Designing a nanobody against a type I restriction enzyme R domain protein

The surface this nanobody covers is a mix of helices, strands and loops. It belongs to the target, a bacterial protein containing a type I restriction enzyme R protein N-terminal domain. Every structure and outcome here is a prediction, with no laboratory measurement of affinity behind it.

The target sequence is MYPEVSAWLERFLLQRHLRSEVRVLDTSHLPVYRALRRLNITGLPGDWESWDIRVDVLGIISSKQSTQLALVECKNSAITLAHLSQLLGYCRVVQPEYAFILSPVGVSDSLKRLVVTHGRRDVLEYQHPARKMARSIVISRWDMTTKSLDYASVITGDDNRTRV

The starting nanobody is EVKLVESGGGLVQPGGSLRLSCAASGSVRVLDIMGWYRQTPGKQRDLVADIDVFRRANYGDSVKGRFTISRDNTKNTVYLQMNSLKPEDTAVYYCYGRDINLRDYWGQGTQVTVSS

Computed backbone of the complex, before any changes:
């Protein structure tokens, strides 16, 4: 799962960030700050060396002015509110440009009811300090056959909203 | 082959509203980016708005706050709600798409005319 997710993430970031250098790593076995140090990444917020968090896949988007990150969590079971809550905590610390939770099983029925049926897409949102609009975690089924997201299954926030 | 089919253009008075639609058809997977560009005679196409599969949107400065882009991934369709239209919004509006392999697709264009 991680090599295919890494390949997908690299293609996704390249098509969105054509003028940037994109690097994608399997970070399942080390904290984010250690991966960043190993690659000598610059252009990060001053607190980056305190990011003692772990994600399965890390995307790094480097331009001359800044570095942006993508965090990916991969689950073998249905995606739960507990999985979402953990990644939200990481996103509050890191403030990544992108954050994903992927599972071949997809989202749990209870989490889908909360976000979609009850309209609570706000629970996916985290603040991005460089933007007026909140960024949102993307939840999706991972399609093992196509080795990509099942885009019809995507659940995310409404990034067209202006911050209140 | 991917085809982009626009609808919803026309003539409207200043202050009015229009809604543009664009559906992707053919042997296409979901397009990673869909959006709208516009062009007036003698000028290059300018970004109006785009939106990715995760509904993250970008807007041109002149339309921000007046236009809203949205998409329906199950219908492979993008929409542009244009409110508070001004004469300077008069242009040919082109549907735009990009797939994961960085291939660009363009619609035939639809005329929007805002006459005072």
């Amino acid at each position: 799962m991680y090599p295919e997710v890494s390949a997908w993430l690299e293609r996704f970031l390249l098509q969105r960030h054509l003028r940037s250098e994109v690097r994608v790593l399997d970070t399942s076995h080390l904290p984010v700050y250690r991966a960043l140090r190993r690659l000598n990444i610059t252009g990060l917020p001053g607190d980056w060396e305190s990011w003692d968090i772990r994600v399965d896949v890390l995307g790094i988007i480097s331009s001359k002015q800044s570095t942006q990150l993508a965090l990916v969590e991969c689950k073998n079971s249905a995606i739960t509110l507990a999985h979402l809550s953990q990644l939200l905590g990481y996103c509050r610390v890191v403030q990544p440009e992108y954050a994903f939770i992927l599972s071949p099983v997809g989202v749990s029925d209870s989490l889908k009811r909360l976000v979609v049926t009850h309209g609570r897409r706000d629970v996916l949102e985290y603040q991005h300090p460089a933007r007026k609009m909140a960024r949102s975690i993307v939840i999706s089924r991972w399609d093992m056959t196509t080795k990509s997201l099942d885009y019809a299954s995507v659940i995310t926030g409404d990034d067209n909203r202006t911050r209140v | 082959e991917v085809k982009l089919v626009e609808s919803g253009g026309g003539l409207v008075q200043p202050g009015g509203s229009l809604r543009l639609s664009c559906a992707a058809s053919g042997s296409v997977r979901v397009l990673d980016i869909m959006g709208w560009y516009r062009q007036t005679p003698g000028k290059q196409r300018d970004l109006v708005a785009d939106i990715d599969v995760f509904r993250r949107a970008n807007y041109g400065d002149s339309v921000k706050g007046r236009f809203t882009i949205s998409r329906d991934n199950t219908k492979n369709t993008v929409y542009l709600q244009m409110n508070s239209l001004k004469p300077e919004d008069t242009a040919v509006y082109y549907c735009y798409g990009r797939d994961i392999n960085l291939r660009d697709y363009w619609g035939q264009g639809t005329q929007v005319t805002v006459s005072s």

Numbering runs sequentially along each chain, with no antibody scheme. Mutations are always in the nanobody, and each round is compared with the best design so far.

What happens with V to L at position 53 and F to K at position 54, both in CDR2? The pair ranks far worse and is dropped. V53 lies against target Y151, and F54 sits among hydrophobic target residues including W8, F12, F100 and V138. The variant has no reliable pose, plausibly because a charge is costly in those greasy surroundings.

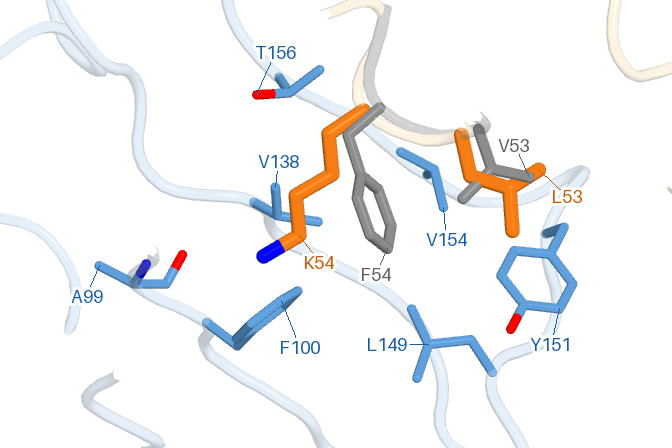
F to K at 54 and V to L at 53 are laid onto the earlier pose near target F100, V138 and Y151, with old side chains gray, new ones orange and target residues blue. The close-ups each come from a single predicted structure, whose polar contacts are dashed; only those that persist from model to model count as bonds in the text.

How about F to I at position 54 alone? This is predicted to improve binding greatly and is carried forward. Isoleucine keeps target F12, F100 and V138 and adds Y98, while giving up W8, L149, Y151 and V154. The nanobody's V53 now reaches target F12, and the backbone of its R56 hydrogen bonds to target R16. The smaller hydrophobic side chain may let the whole loop settle better.

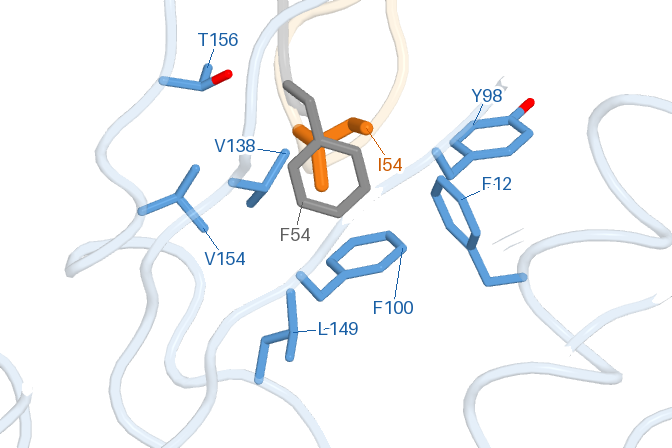
F to I at 54 is shown with target F12, Y98, F100 and V138.

What follows from R to E at position 29 and I to K at position 54? The design ranks far worse. R29, in CDR1, has no stable contact to lose, whereas I54 fills the hydrophobic patch. No convincing pose emerges, and lysine is again the likelier cause.

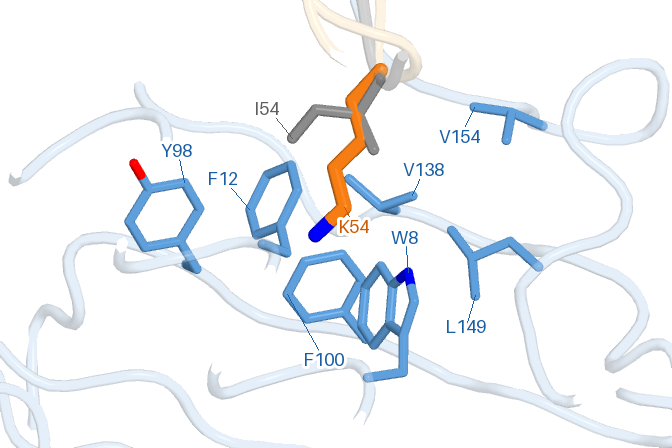
I to K at 54 is laid onto the earlier pose beside target F12, Y98 and F100.

What do D to V at position 32 and L to S at position 102 do? Together they rank better, and both are kept. These CDR1 and CDR3 residues meet Q15 on a target helix. Valine rests against it as aspartate did, and serine replaces leucine's packing with a hydrogen bond. Shedding a charge or gaining that bond could help, but the two cannot be separated.

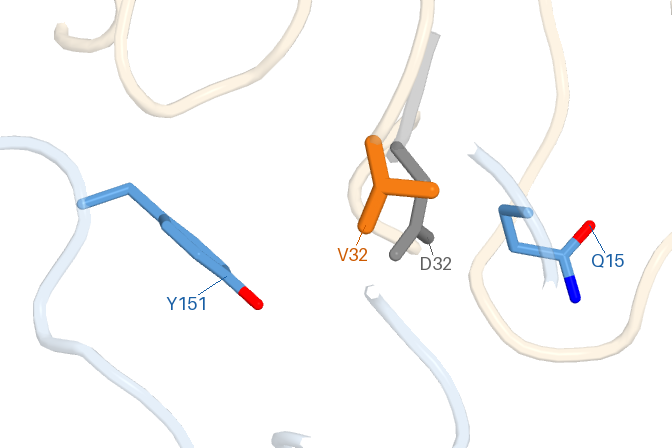
D to V at 32 is shown with target Q15 and Y151.

How does the design take D to E at position 52 with S to Y at position 102? The predicted binding is greatly impaired. E52, in CDR2, keeps the salt bridge to target R16 but leaves F12, and Y102 leans on target Q15 without serine's hydrogen bond. The nanobody's D50 also loses its bridge to R16. Larger side chains may crowd this helix.

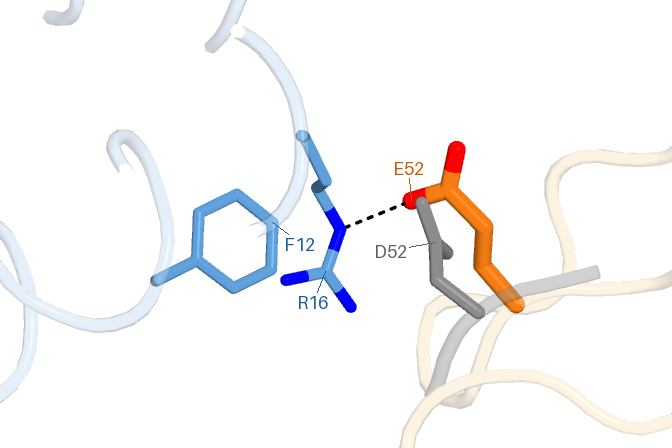
D to E at 52 is shown with target F12 and R16.

What about R to F at position 56, R to T at position 98 and I to T at position 100? This trio ranks far worse. F56 still packs against target Y98 but forfeits arginine's salt bridges to target E97 and D159. In CDR3, the threonines only graze the helix, where the old residues covered target R11, F12, Q15 and L18. Either loss could matter.

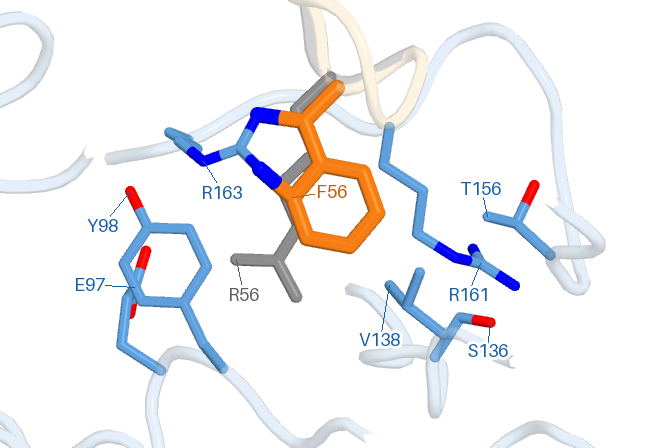
R to F at 56 is shown with target E97, Y98, V138 and R161.

Where do I to F at position 54 and R to G at position 55 lead? They lead to a far worse rank. The pose shifts, and F54 lands on target Y2, V5 and W142, away from the patch I54 occupied. G55 merely brushes target M1, whereas R55 hydrogen bonded to the backbone of target V154. Since phenylalanine fits the patch in the starting design, a loop loosened by glycine may contribute.

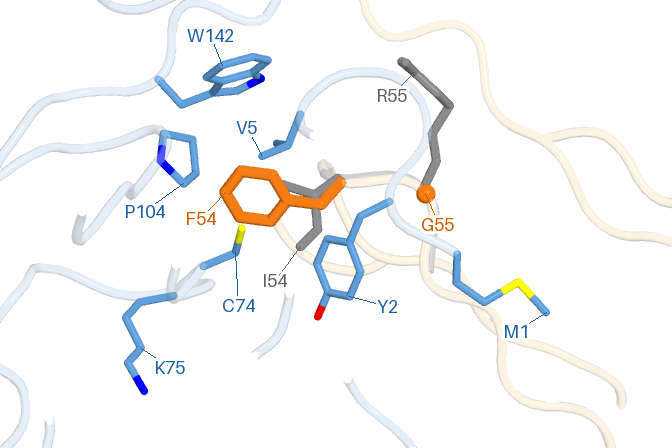
I to F at 54 and R to G at 55 appear near target M1, Y2, V5 and W142, with the old binder laid onto the new pose.

What comes of D to V at position 50, in CDR2? On its own, it is predicted to impair binding severely. Aspartate forms a salt bridge with target R16, while valine makes no lasting contact. The nanobody's D52 and V53 also slip off target F12, suggesting that the bridge holds the neighbouring residues in place.

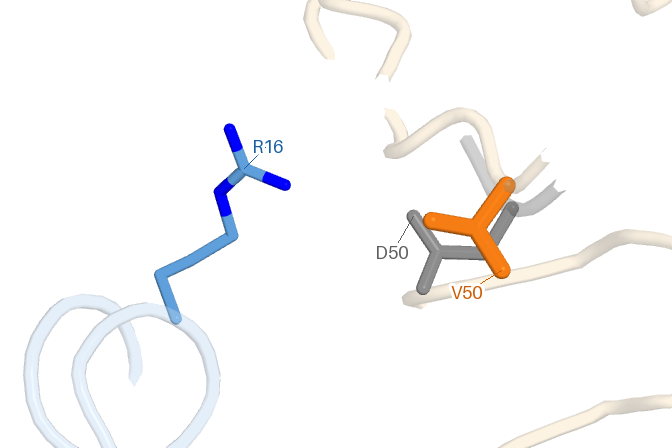
D to V at 50 is shown with target R16.

And R to P at position 56? It ranks far worse, with no dependable pose. R56 engages target E97, Y98 and D159 and bonds to R16 through its backbone. Proline removes the long side chain and also restricts the backbone, which may distort CDR2.

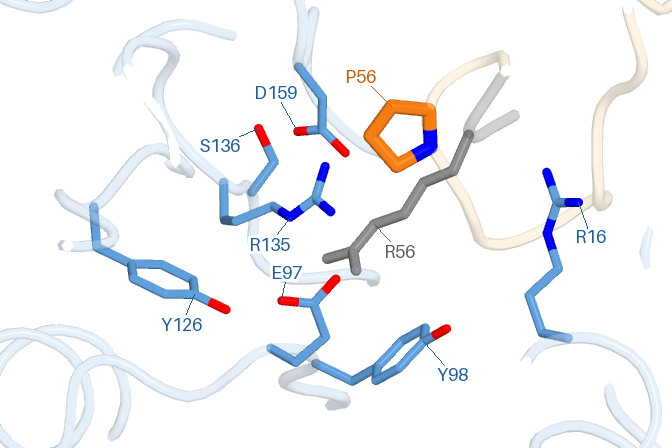
R to P at 56 is laid onto the earlier pose near target R16, E97 and Y98.

What is the effect of R to F at position 55, N to D at position 101 and D to E at position 104? The set is predicted to improve binding and joins the best design so far. F55 gives up a hydrogen bond but packs against target V154 and T156, and no longer places a positive charge near target R121. In CDR3, D101 turns a glancing contact with target R11 into a salt bridge, while position 104 still has no consistent partner. Better charge matching is a reasonable explanation, though no single mutation can be credited.

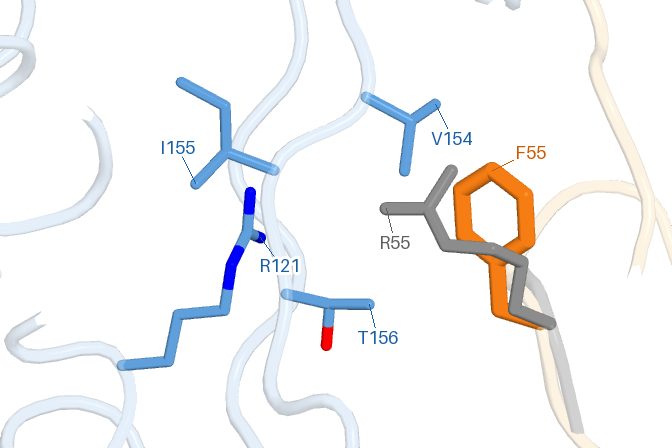
R to F at 55 is shown with target R121, V154 and T156.

How do I to R at position 54, A to F at position 57 and R to Y at position 98 fare? They rank far worse, and the model cannot place the nanobody with confidence. Before the change, A57 touches target N160 and R98 hydrogen bonds to target Q15. A charge in the hydrophobic patch at 54 is suspect, but either new ring could also interfere.

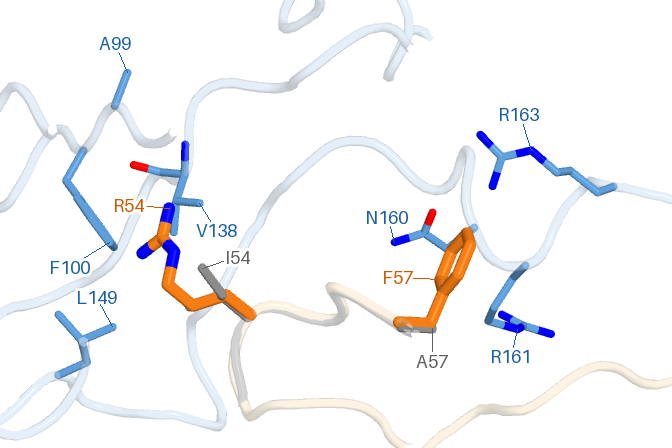
I to R at 54 and A to F at 57 are laid onto the earlier pose near target F100, V138 and N160.

What if we take R to S at position 56, Y to N at position 59 and S to G at position 102? The rank is about the same, so none is adopted. S56 loses target E97 and Y98 but retains the backbone bond to R16, and G102 gives up the hydrogen bond to target Q15. N59 picks up target V164, and other nanobody residues reach target T162, perhaps compensating. Arginine at 56 thus seems replaceable in some settings.

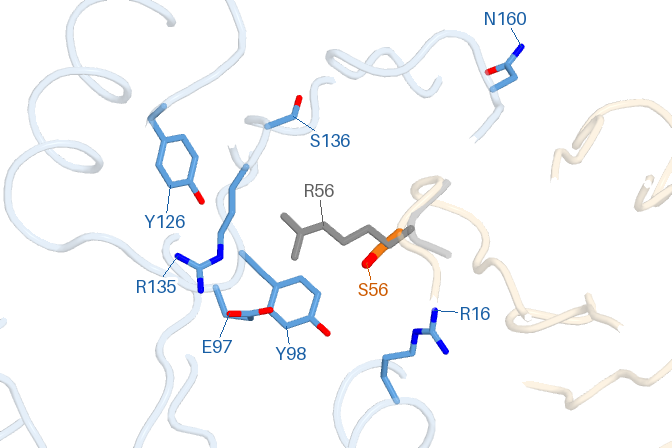
R to S at 56 is shown with target R16, E97 and Y98.

What of N to S at position 58 with S to G at position 102? Predicted binding is essentially unchanged, and the best design so far stands. Either residue at 58 only skims target R16. Glycine again drops the bond to target Q15, which suggests that this bond is dispensable.

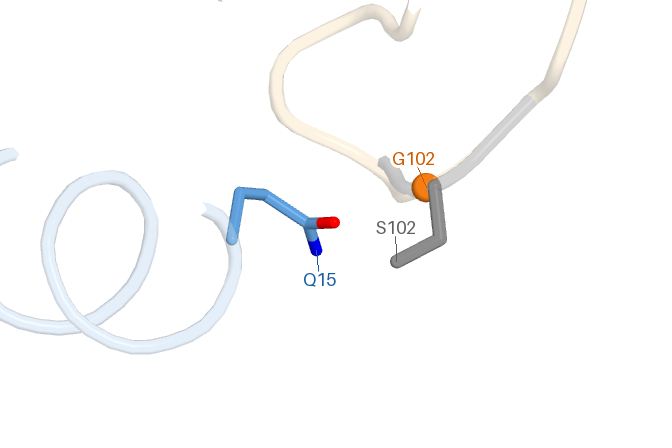
S to G at 102 is shown with target Q15.

How do I to N at position 54 and D to E at position 101 turn out? They rank far worse, leaving no trustworthy pose. Glutamate preserves the charge that pairs with target R11, so suspicion falls on asparagine. Even an uncharged polar group seems ill suited to the patch around target F100.

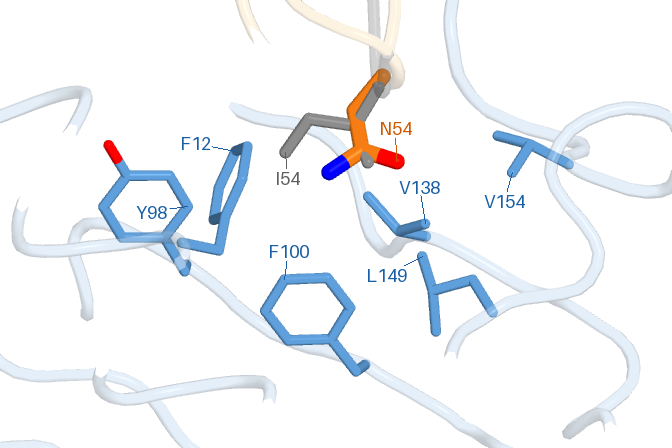
I to N at 54 is laid onto the earlier pose beside target F12, Y98, F100 and V138.

What results from D to E at position 50 and F to S at position 55? These are predicted to impair binding sharply. Despite its charge, E50 loses the salt bridge to target R16, so length appears to matter. S55 abandons target V154 and T156 and makes a backbone hydrogen bond to N160. Both changes may share the blame.

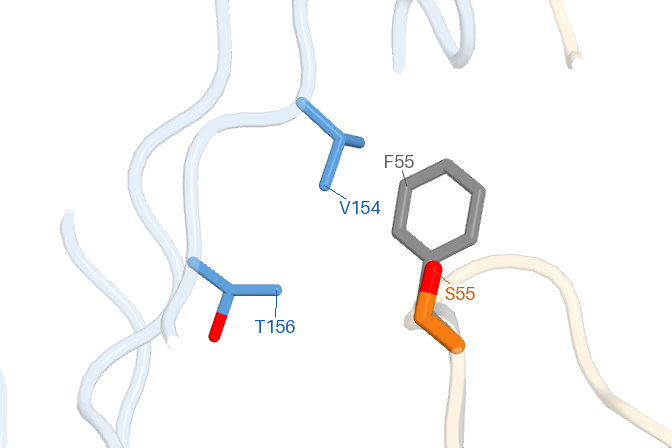
F to S at 55 is shown with target V154 and T156.

What does I to Y at position 51, in CDR2, bring? It ranks worse. Isoleucine hardly meets target R16, while tyrosine gains a hydrogen bond to the backbone of target R161. However, the nanobody's A57 loses target N160 and its R98 loses a hydrogen bond to Q15. The bulky ring may disturb more than it adds.

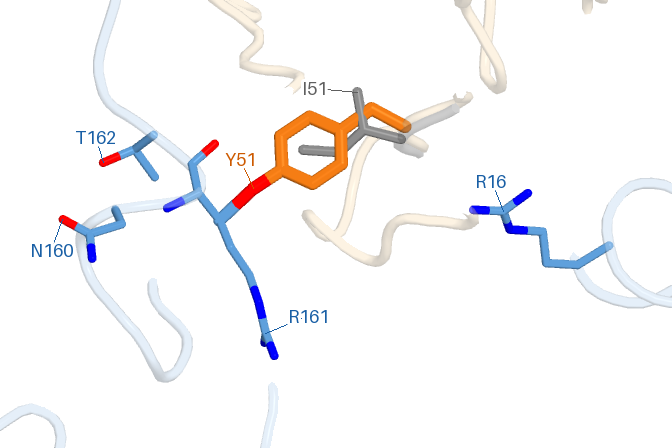
I to Y at 51 is shown with target R16, N160 and R161.

What happens with I to K at position 54 and F to W at position 55? The pair ranks far worse, with no credible pose to replace the packing of I54 and F55. Every variant with lysine at 54 behaves this way, so little can be concluded about tryptophan.

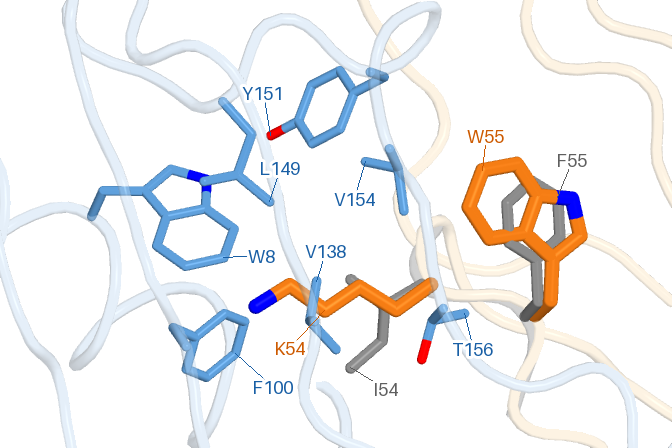
I to K at 54 and F to W at 55 are laid onto the earlier pose near target F100, V138, V154 and T156.

The best design overall carries V32, I54, F55, D101, S102 and E104. It ranks far better than the start, and its interface is predicted with confidence.

Its sequence is EVKLVESGGGLVQPGGSLRLSCAASGSVRVLVIMGWYRQTPGKQRDLVADIDVIFRANYGDSVKGRFTISRDNTKNTVYLQMNSLKPEDTAVYYCYGRDIDSREYWGQGTQVTVSS

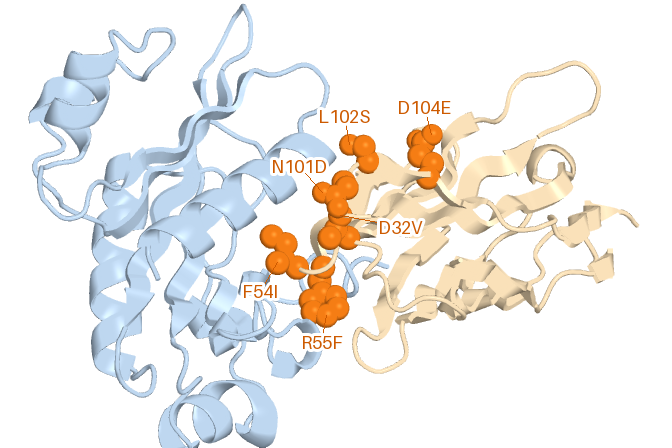
The final complex has the target in pale blue, the nanobody in pale orange and the changed side chains as orange spheres.

For this target, the predictions favor an interface built on CDR2. Position 54 suits a compact hydrophobic side chain, isoleucine over phenylalanine, against target F12, Y98, F100 and V138. Aspartates at 50 and 52 pair with target R16, with the clearest evidence for 50. Arginine at 56 reaches target E97, though serine is tolerated in one combination. With support only from grouped mutations, the predictions also favor phenylalanine at 55, aspartate at 101 facing target R11, and valine at 32, arginine at 98, isoleucine at 100 and a small residue at 102 around target Q15. They argue against charged or polar residues at 54, losing the aspartate at 50, proline at 56 and tyrosine at 51.